A surface rich in charged side chains is a difficult one to bind, because each charge is already well served by water, and a partner has to repay whatever solvation it takes away. The site considered here, on a four-helix bundle copper-binding protein from Rikenellaceae, mixes acidic and basic residues with a few nonpolar ones along its helices and a short loop. The binder is a 93-residue minibinder. All structures and binding effects are model predictions, and experiments might show otherwise.

The target, possibly one domain of the full protein: MIMEDNILSLLNSIYECQSACKYCFNACLEEERIDMMRRCIKRTVECAEICEHTASSLAYTGDFTHEVLSICIKACEECAAECRKHNHLHCMECAKSCSECAEACHDYMDEYRKIA

The starting binder: GESPEEGAARRKLEKFNEDAEMYEDALKDPSLKEIADFNKGRLPELKAAVEEGLKVLEERAKAGDKDALAAYEELKAQYEEQLQAIEEAEEKA

Computed backbone of the complex, before any changes:
């Protein structure tokens, strides 16, 4: 069984985003002003969990993958937007990875619409 | 409605504008040098993404797509404006 290059590329972006979100979550817990990081903590945790599910759905060729990708896009975009509000490198790196993941999901879904 | 190509180009420009503005703002505050350096380092990749999106729209415009032509002109103007803003911010820093 051979996985398509576009699916593999998307999966890599999702895993990088998941890893960045988990790292950012932990880094936020170590900030002196953790109360200022509450929303970022929540967004990174939720985004990481959604990324994990999305990766499973893609690899499993799930019947609801298109809907899951739409949710993943929203979660990544909202996480990136929240992380960009904070002048911390771990937040900037998380925002970067989330934005890249959202764009990869958009590109995959755009190609799907052309075929359908 | 917006085509996938128009949507993709607009999203790429929005991401470029966001990081460029953060870079420009960070240049005003020496204590944010690390943030400025991070955002500066992202600019080449973001510029390339915008330019690729514009190229796709330009090709469709040449093929007679009037909506692509309008989007191309709008987004290109915004892109060039942001490039100028970056240059001005760097000259002031």
């Amino acid at each position: 069984m051979i996985m398509e290059d576009n699916i593999l590329s998307l999966l890599n972006s999702i895993y990088e985003c998941q890893s960045a979100c988990k790292y950012c979550f932990n880094a936020c817990l170590e900030e002196e002003r953790i109360d200022m990081m509450r929303r970022c903590i929540k967004r990174t945790v939720e985004c990481a969990e959604i990324c994990e599910h999305t990766a499973s759905s893609l690899a499993y060729t799930g019947d609801f993958t298109h809907e899951v990708l739409s949710i993943c896009i929203k979660a990544c975009e909202e996480c990136a937007a929240e992380c960009r509000k904070h002048n911390h490198l771990h937040c900037m790196e998380c925002a970067k990875s989330c934005s890249e993941c959202a764009e990869a999901c958009h590109d995959y879904m755009d190609e799907y619409r052309k075929i359908a | 409605g917006e085509s996938p190509e128009e949507g993709a180009a607009r999203r790429k420009l929005e991401k470029f504008n966001e990081d460029a503005e953060m870079y420009e703002d960070a240049l005003k505050d020496p204590s944010l040098k690390e943030i400025a350096d991070f955002n500066k380092g992202r600019l080449p990749e973001l510029k390339a993404a915008v330019e690729e999106g514009l190229k796709v729209l330009e090709e469709r415009a040449k093929a007679g797509d009037k909506d692509a032509l309008a989007a191309y002109e709008e987004l290109k103007a915004q892109y060039e404006e942001q490039l100028q803003a970056i240059e001005e911010a760097e000259e002031k820093a």

Mutations always refer to the binder. Each design is built on, and compared with, the best so far, called the working design.

## Design 1: M22Y

In the presence of M22Y, predicted binding appears diminished. M22, on the binder's first helix, packs against target M92, whereas the tyrosine variant cannot be placed reliably. A rigid aromatic ring may be too bulky here.

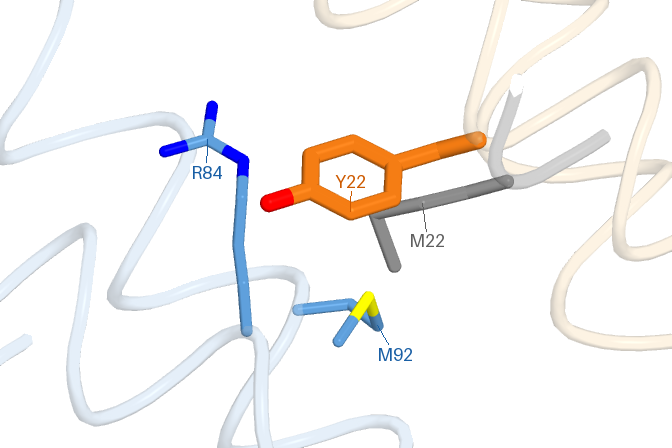
M22Y beside target R84 and M92, with the old side chain gray, the new one orange and target residues blue. These views use one predicted model apiece and draw its polar contacts as dashes; a bond that most other predictions lack is treated as absent in the text.

## Design 2: I35T

Given I35T, predicted binding drops. I35, on the second helix, rests against the target's loop residues N87 and H88. The variant's position is uncertain, but the smaller, more polar threonine probably covers this loop less well.

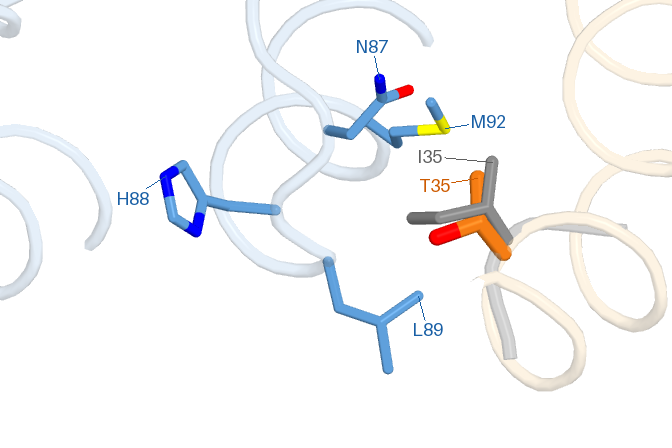
I35T with target N87, H88, L89 and M92.

## Design 3: L32K

Compared with the working design, the binder carrying L32K shows a predicted loss of affinity. L32 lies in a binder loop and leans on target N87. No dependable binding mode emerges with lysine, which may be a poor substitute for a compact, uncharged side chain.

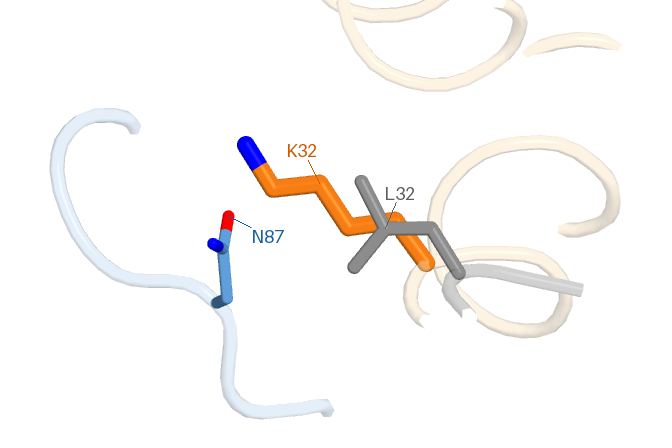
L32K with target N87.

## Design 4: R11I

It would seem that R11I leaves modelled affinity lower. R11, on the first helix, forms salt bridges with target E103 and D110 and packs against H106. The variant's placement is unresolved, but isoleucine has no charge to offer this acidic patch.

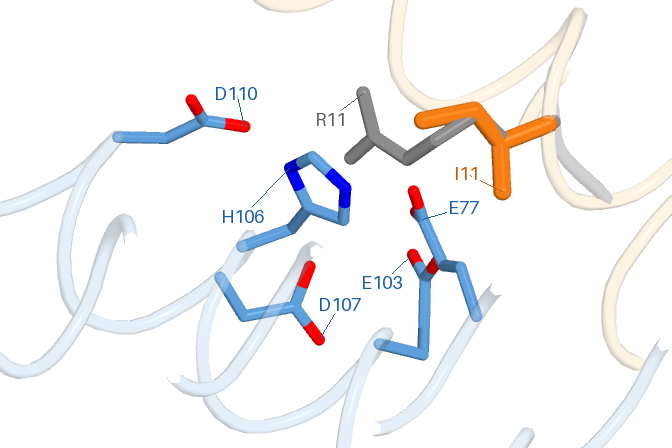
R11I, laid onto the earlier design's pose, with target E77, E103, H106, D107 and D110.

## Design 5: E34A

From what the model says, E34A likely diminishes binding. E34, on the second helix, packs against target L89, presumably through its methylene groups. Alanine may be too short to do so, although the variant's complex is too uncertain to confirm this.

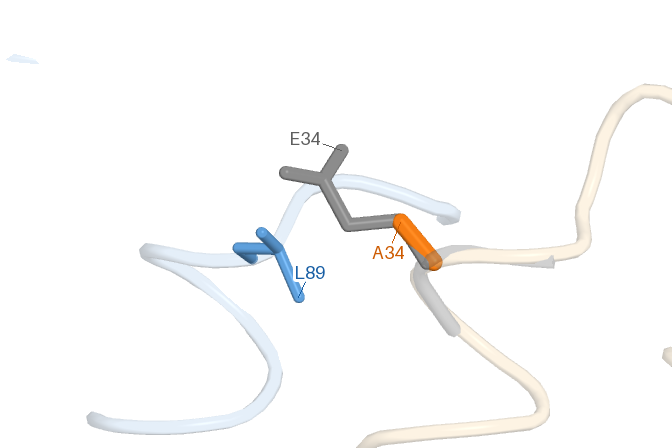
E34A with target L89.

## Design 6: M22V/R42Q

With M22V/R42Q, predicted binding appears enhanced, and this becomes the working design. V22 keeps the contact with target M92. On the second helix, Q42 still packs against target K96, giving up arginine's salt bridge to E100 but also its like-charge approach to K96. Relief of repulsion may help, as may valine's compactness, but their contributions cannot be separated.

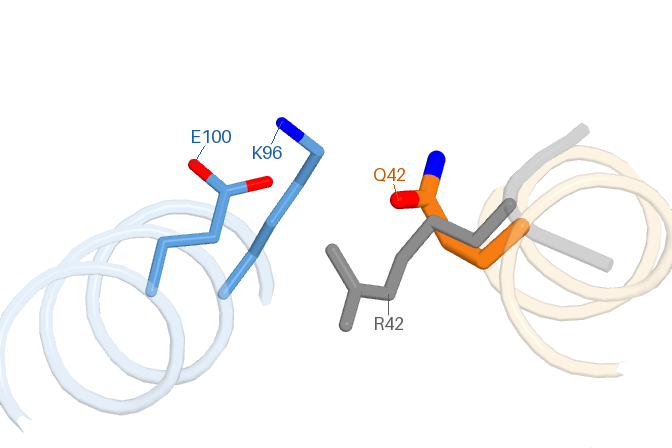
R42Q with target K96 and E100.

## Design 7: L32M

Predicted binding drops with L32M, so leucine stays. Both side chains pack against target N87, and the contacts do not explain the difference.

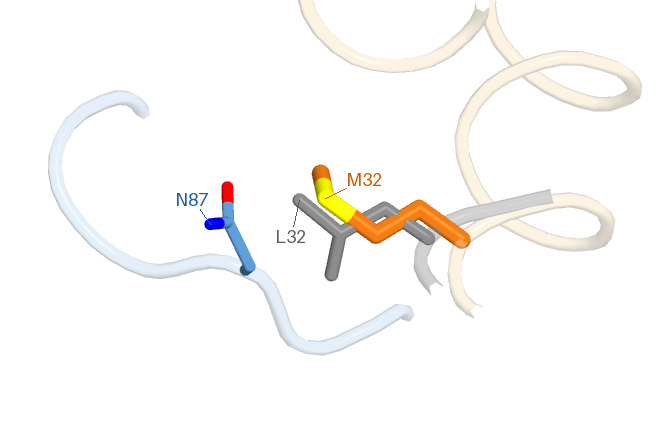
L32M with target N87.

## Design 8: K15R

Relative to the working design, the binder carrying K15R shows a predicted gain in affinity, and the mutation is kept. On the first helix, R15 retains lysine's packing against target S99 and adds a salt bridge to E100. Target R84 also gains a salt bridge from binder D19 and packing from V22. These additions seem to outweigh the new proximity of the positive R15 and R84.

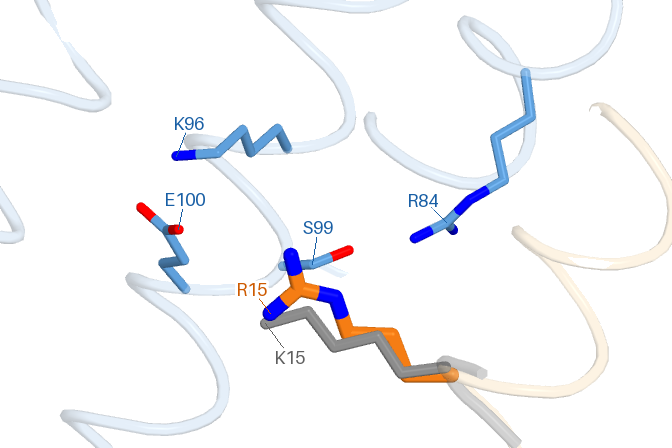
K15R with target R84, K96, S99 and E100.

## Design 9: E34R/F38I

It would seem that E34R/F38I leaves predicted affinity far lower. In the working design, E34 meets target L89, while F38, a helical turn away, lies across L89, M92, E93 and K96. The variant has no reliable placement. Losing the broad aromatic face is a plausible cause, but the charge reversal could also be responsible.

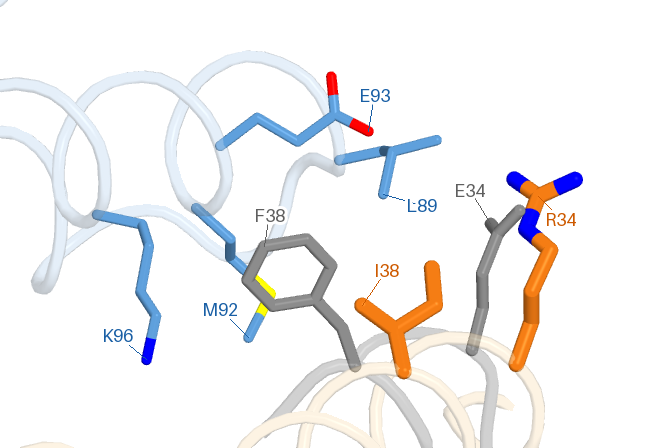
E34R/F38I with target L89, M92, E93 and K96.

## Design 10: I35P/Q42R

According to the model, I35P/Q42R likely diminishes binding greatly. I35 by now touches target N87, H88, L89 and M92. Proline keeps only M92, with which binder V22 loses contact, and it may also strain the helix. R42 restores both the bridge to target E100 and the like-charge approach to K96. Either mutation could contribute to the loss.

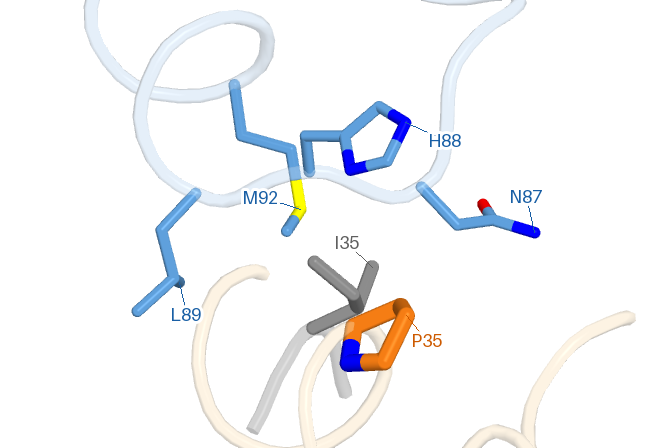
I35P with target N87, H88, L89 and M92.

## Design 11: A8S

In the presence of A8S, predicted binding appears essentially unaffected, and alanine is retained. A8, on the first helix, has no consistent contact with the target, and serine only grazes E103, suggesting a peripheral position.

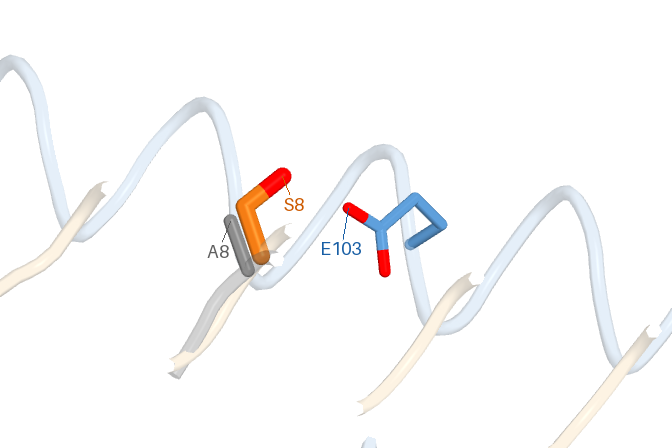
A8S with target E103.

## Design 12: L32K/F38Y

Given L32K/F38Y, modelled binding drops. K32 still rests on target N87, while Y38 keeps L89, M92 and E93 but loses K96. Since L32K was already unfavorable alone, the tyrosine cannot be assigned the blame.

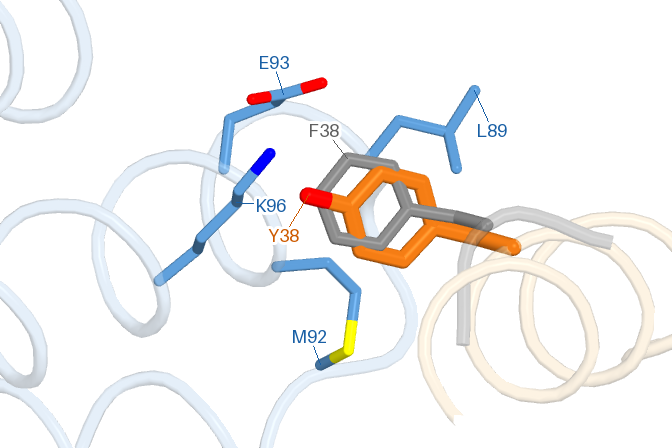
F38Y with target L89, M92, E93 and K96.

## Design 13: R11A

Against the working design, the binder carrying R11A shows a large predicted loss of affinity. R11 here packs on target H106 and pairs with D110, and the alanine variant finds no convincing binding mode. Together with R11I, this suggests that the position needs arginine's reach and charge.

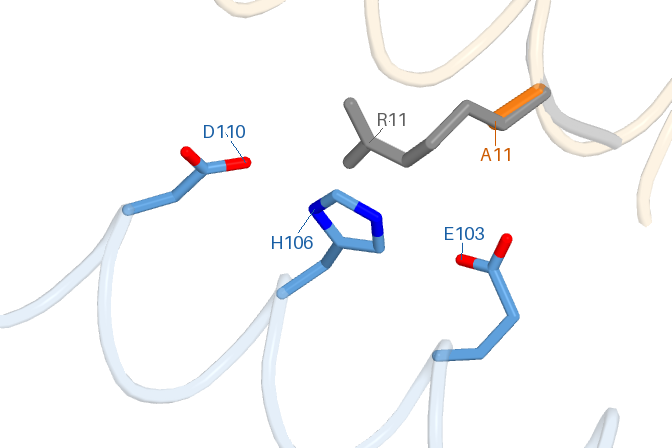
R11A, laid onto the earlier design's pose, with target E103, H106 and D110.

## Design 14: I35Q

It would seem that I35Q leaves computed affinity much lower. Q35 hydrogen-bonds to the backbone of target R84, and backbone hydrogen bonds link target N87 to both Q35 and binder S31. Packing persists on N87 and M92 but no longer extends to H88 and L89, while binder V22 loses M92 and E34 loses L89. The new polar bonds apparently cannot repay the lost packing.

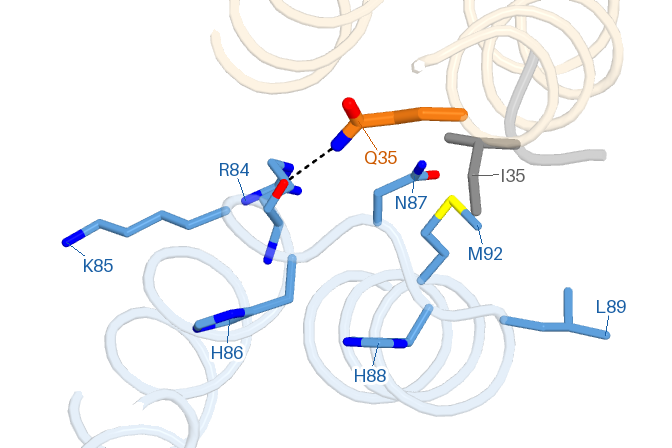
I35Q with target R84, K85, H86, N87, H88, L89 and M92.

## Design 15: I35Q/Q42R

The model suggests that I35Q/Q42R likely weakens binding greatly. Q35 again makes a backbone hydrogen bond to target N87 and gives up H88 and L89, and binder V22 loses M92. R42 bridges to target E100 and sits near K96, while binder R15 leaves both E100 and R84, so the arginines may compete for E100. I35Q alone suffices for a large predicted loss, leaving the effect of Q42R unclear.

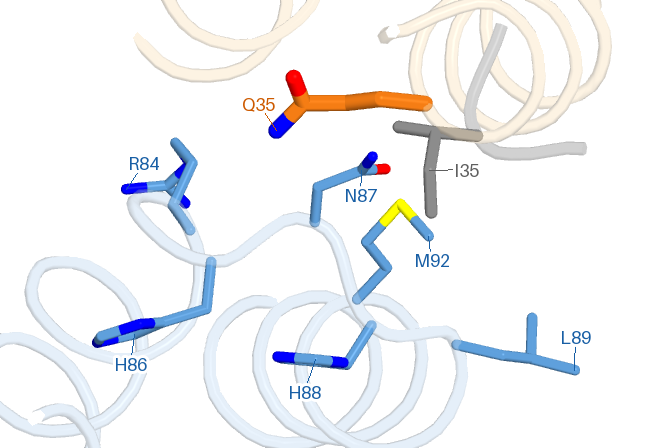
I35Q with target R84, H86, N87, H88, L89 and M92.

## Design 16: N39Q

With N39Q, predicted binding appears enhanced, and the mutation joins the working design. Both residues, on the second helix, only brush target M92, so the contacts offer no explanation. Glutamine's greater helix propensity is one possibility.

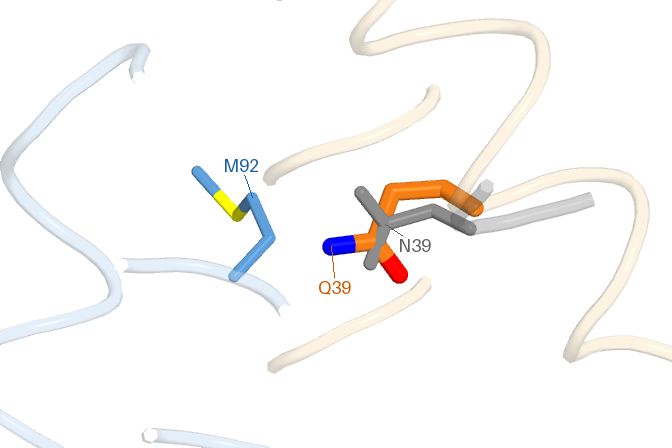
N39Q with target M92.

## Design 17: I35T

Given I35T on this newer background, predicted binding drops. Threonine hydrogen-bonds to target N87 but, of isoleucine's packing, retains only M92. Binder V22 loses target R84 and M92, and the salt bridge to target E103 passes from R15 to R11. As with glutamine, a hydrogen bond seems a poor exchange for nonpolar coverage.

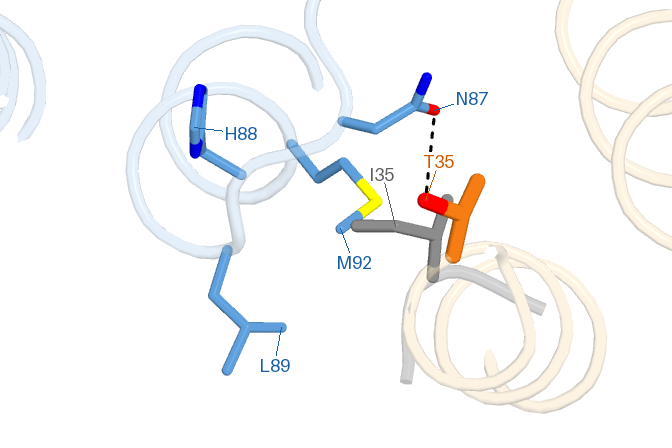
I35T with target N87, H88, L89 and M92.

## What the predictions favor

The best overall is design 16, carrying K15R/M22V/N39Q/R42Q. Its predicted binding is far better than that of the starting binder, and its interface is modelled with confidence.

Its sequence: GESPEEGAARRKLERFNEDAEVYEDALKDPSLKEIADFQKGQLPELKAAVEEGLKVLEERAKAGDKDALAAYEELKAQYEEQLQAIEEAEEKA

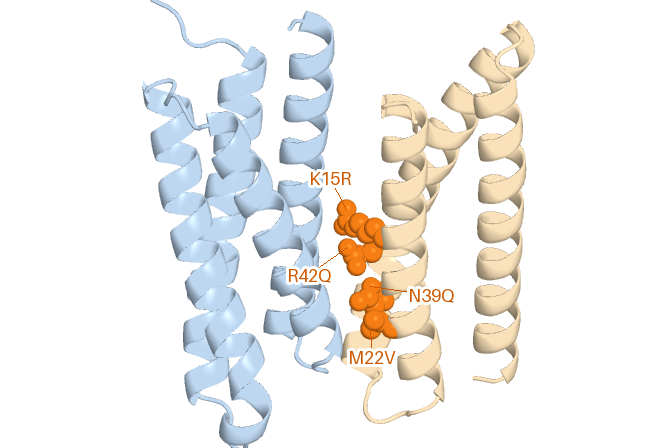
The final complex, with the target pale blue, the binder pale orange and side chains that differ from the start as orange spheres.

The predictions favor a binder that covers the target's N87–H88 loop and neighboring L89 and M92 with close-fitting side chains. Isoleucine at binder position 35 is preferred to every alternative tried, and leucine at 32 to lysine or methionine. V22 and the methylenes of E34 complete this patch, together with the broad ring of F38, although that residue was never changed alone.

Along the first helix, the predictions favor long positive side chains facing the target's acids: R11 at D110 and H106, and R15 at E100 and E103. Binder E18 and D19 answer target R84, and E5 pairs with K114, though these were not varied. Glutamine is preferred to asparagine at 39, and neutral Q42 beside target K96 is favored as part of a pair with V22.

The changes to avoid, on these predictions, are nonpolar replacements for R11, tyrosine at 22, shortening E34 to alanine, and above all trading the packing of I35 for hydrogen bonds.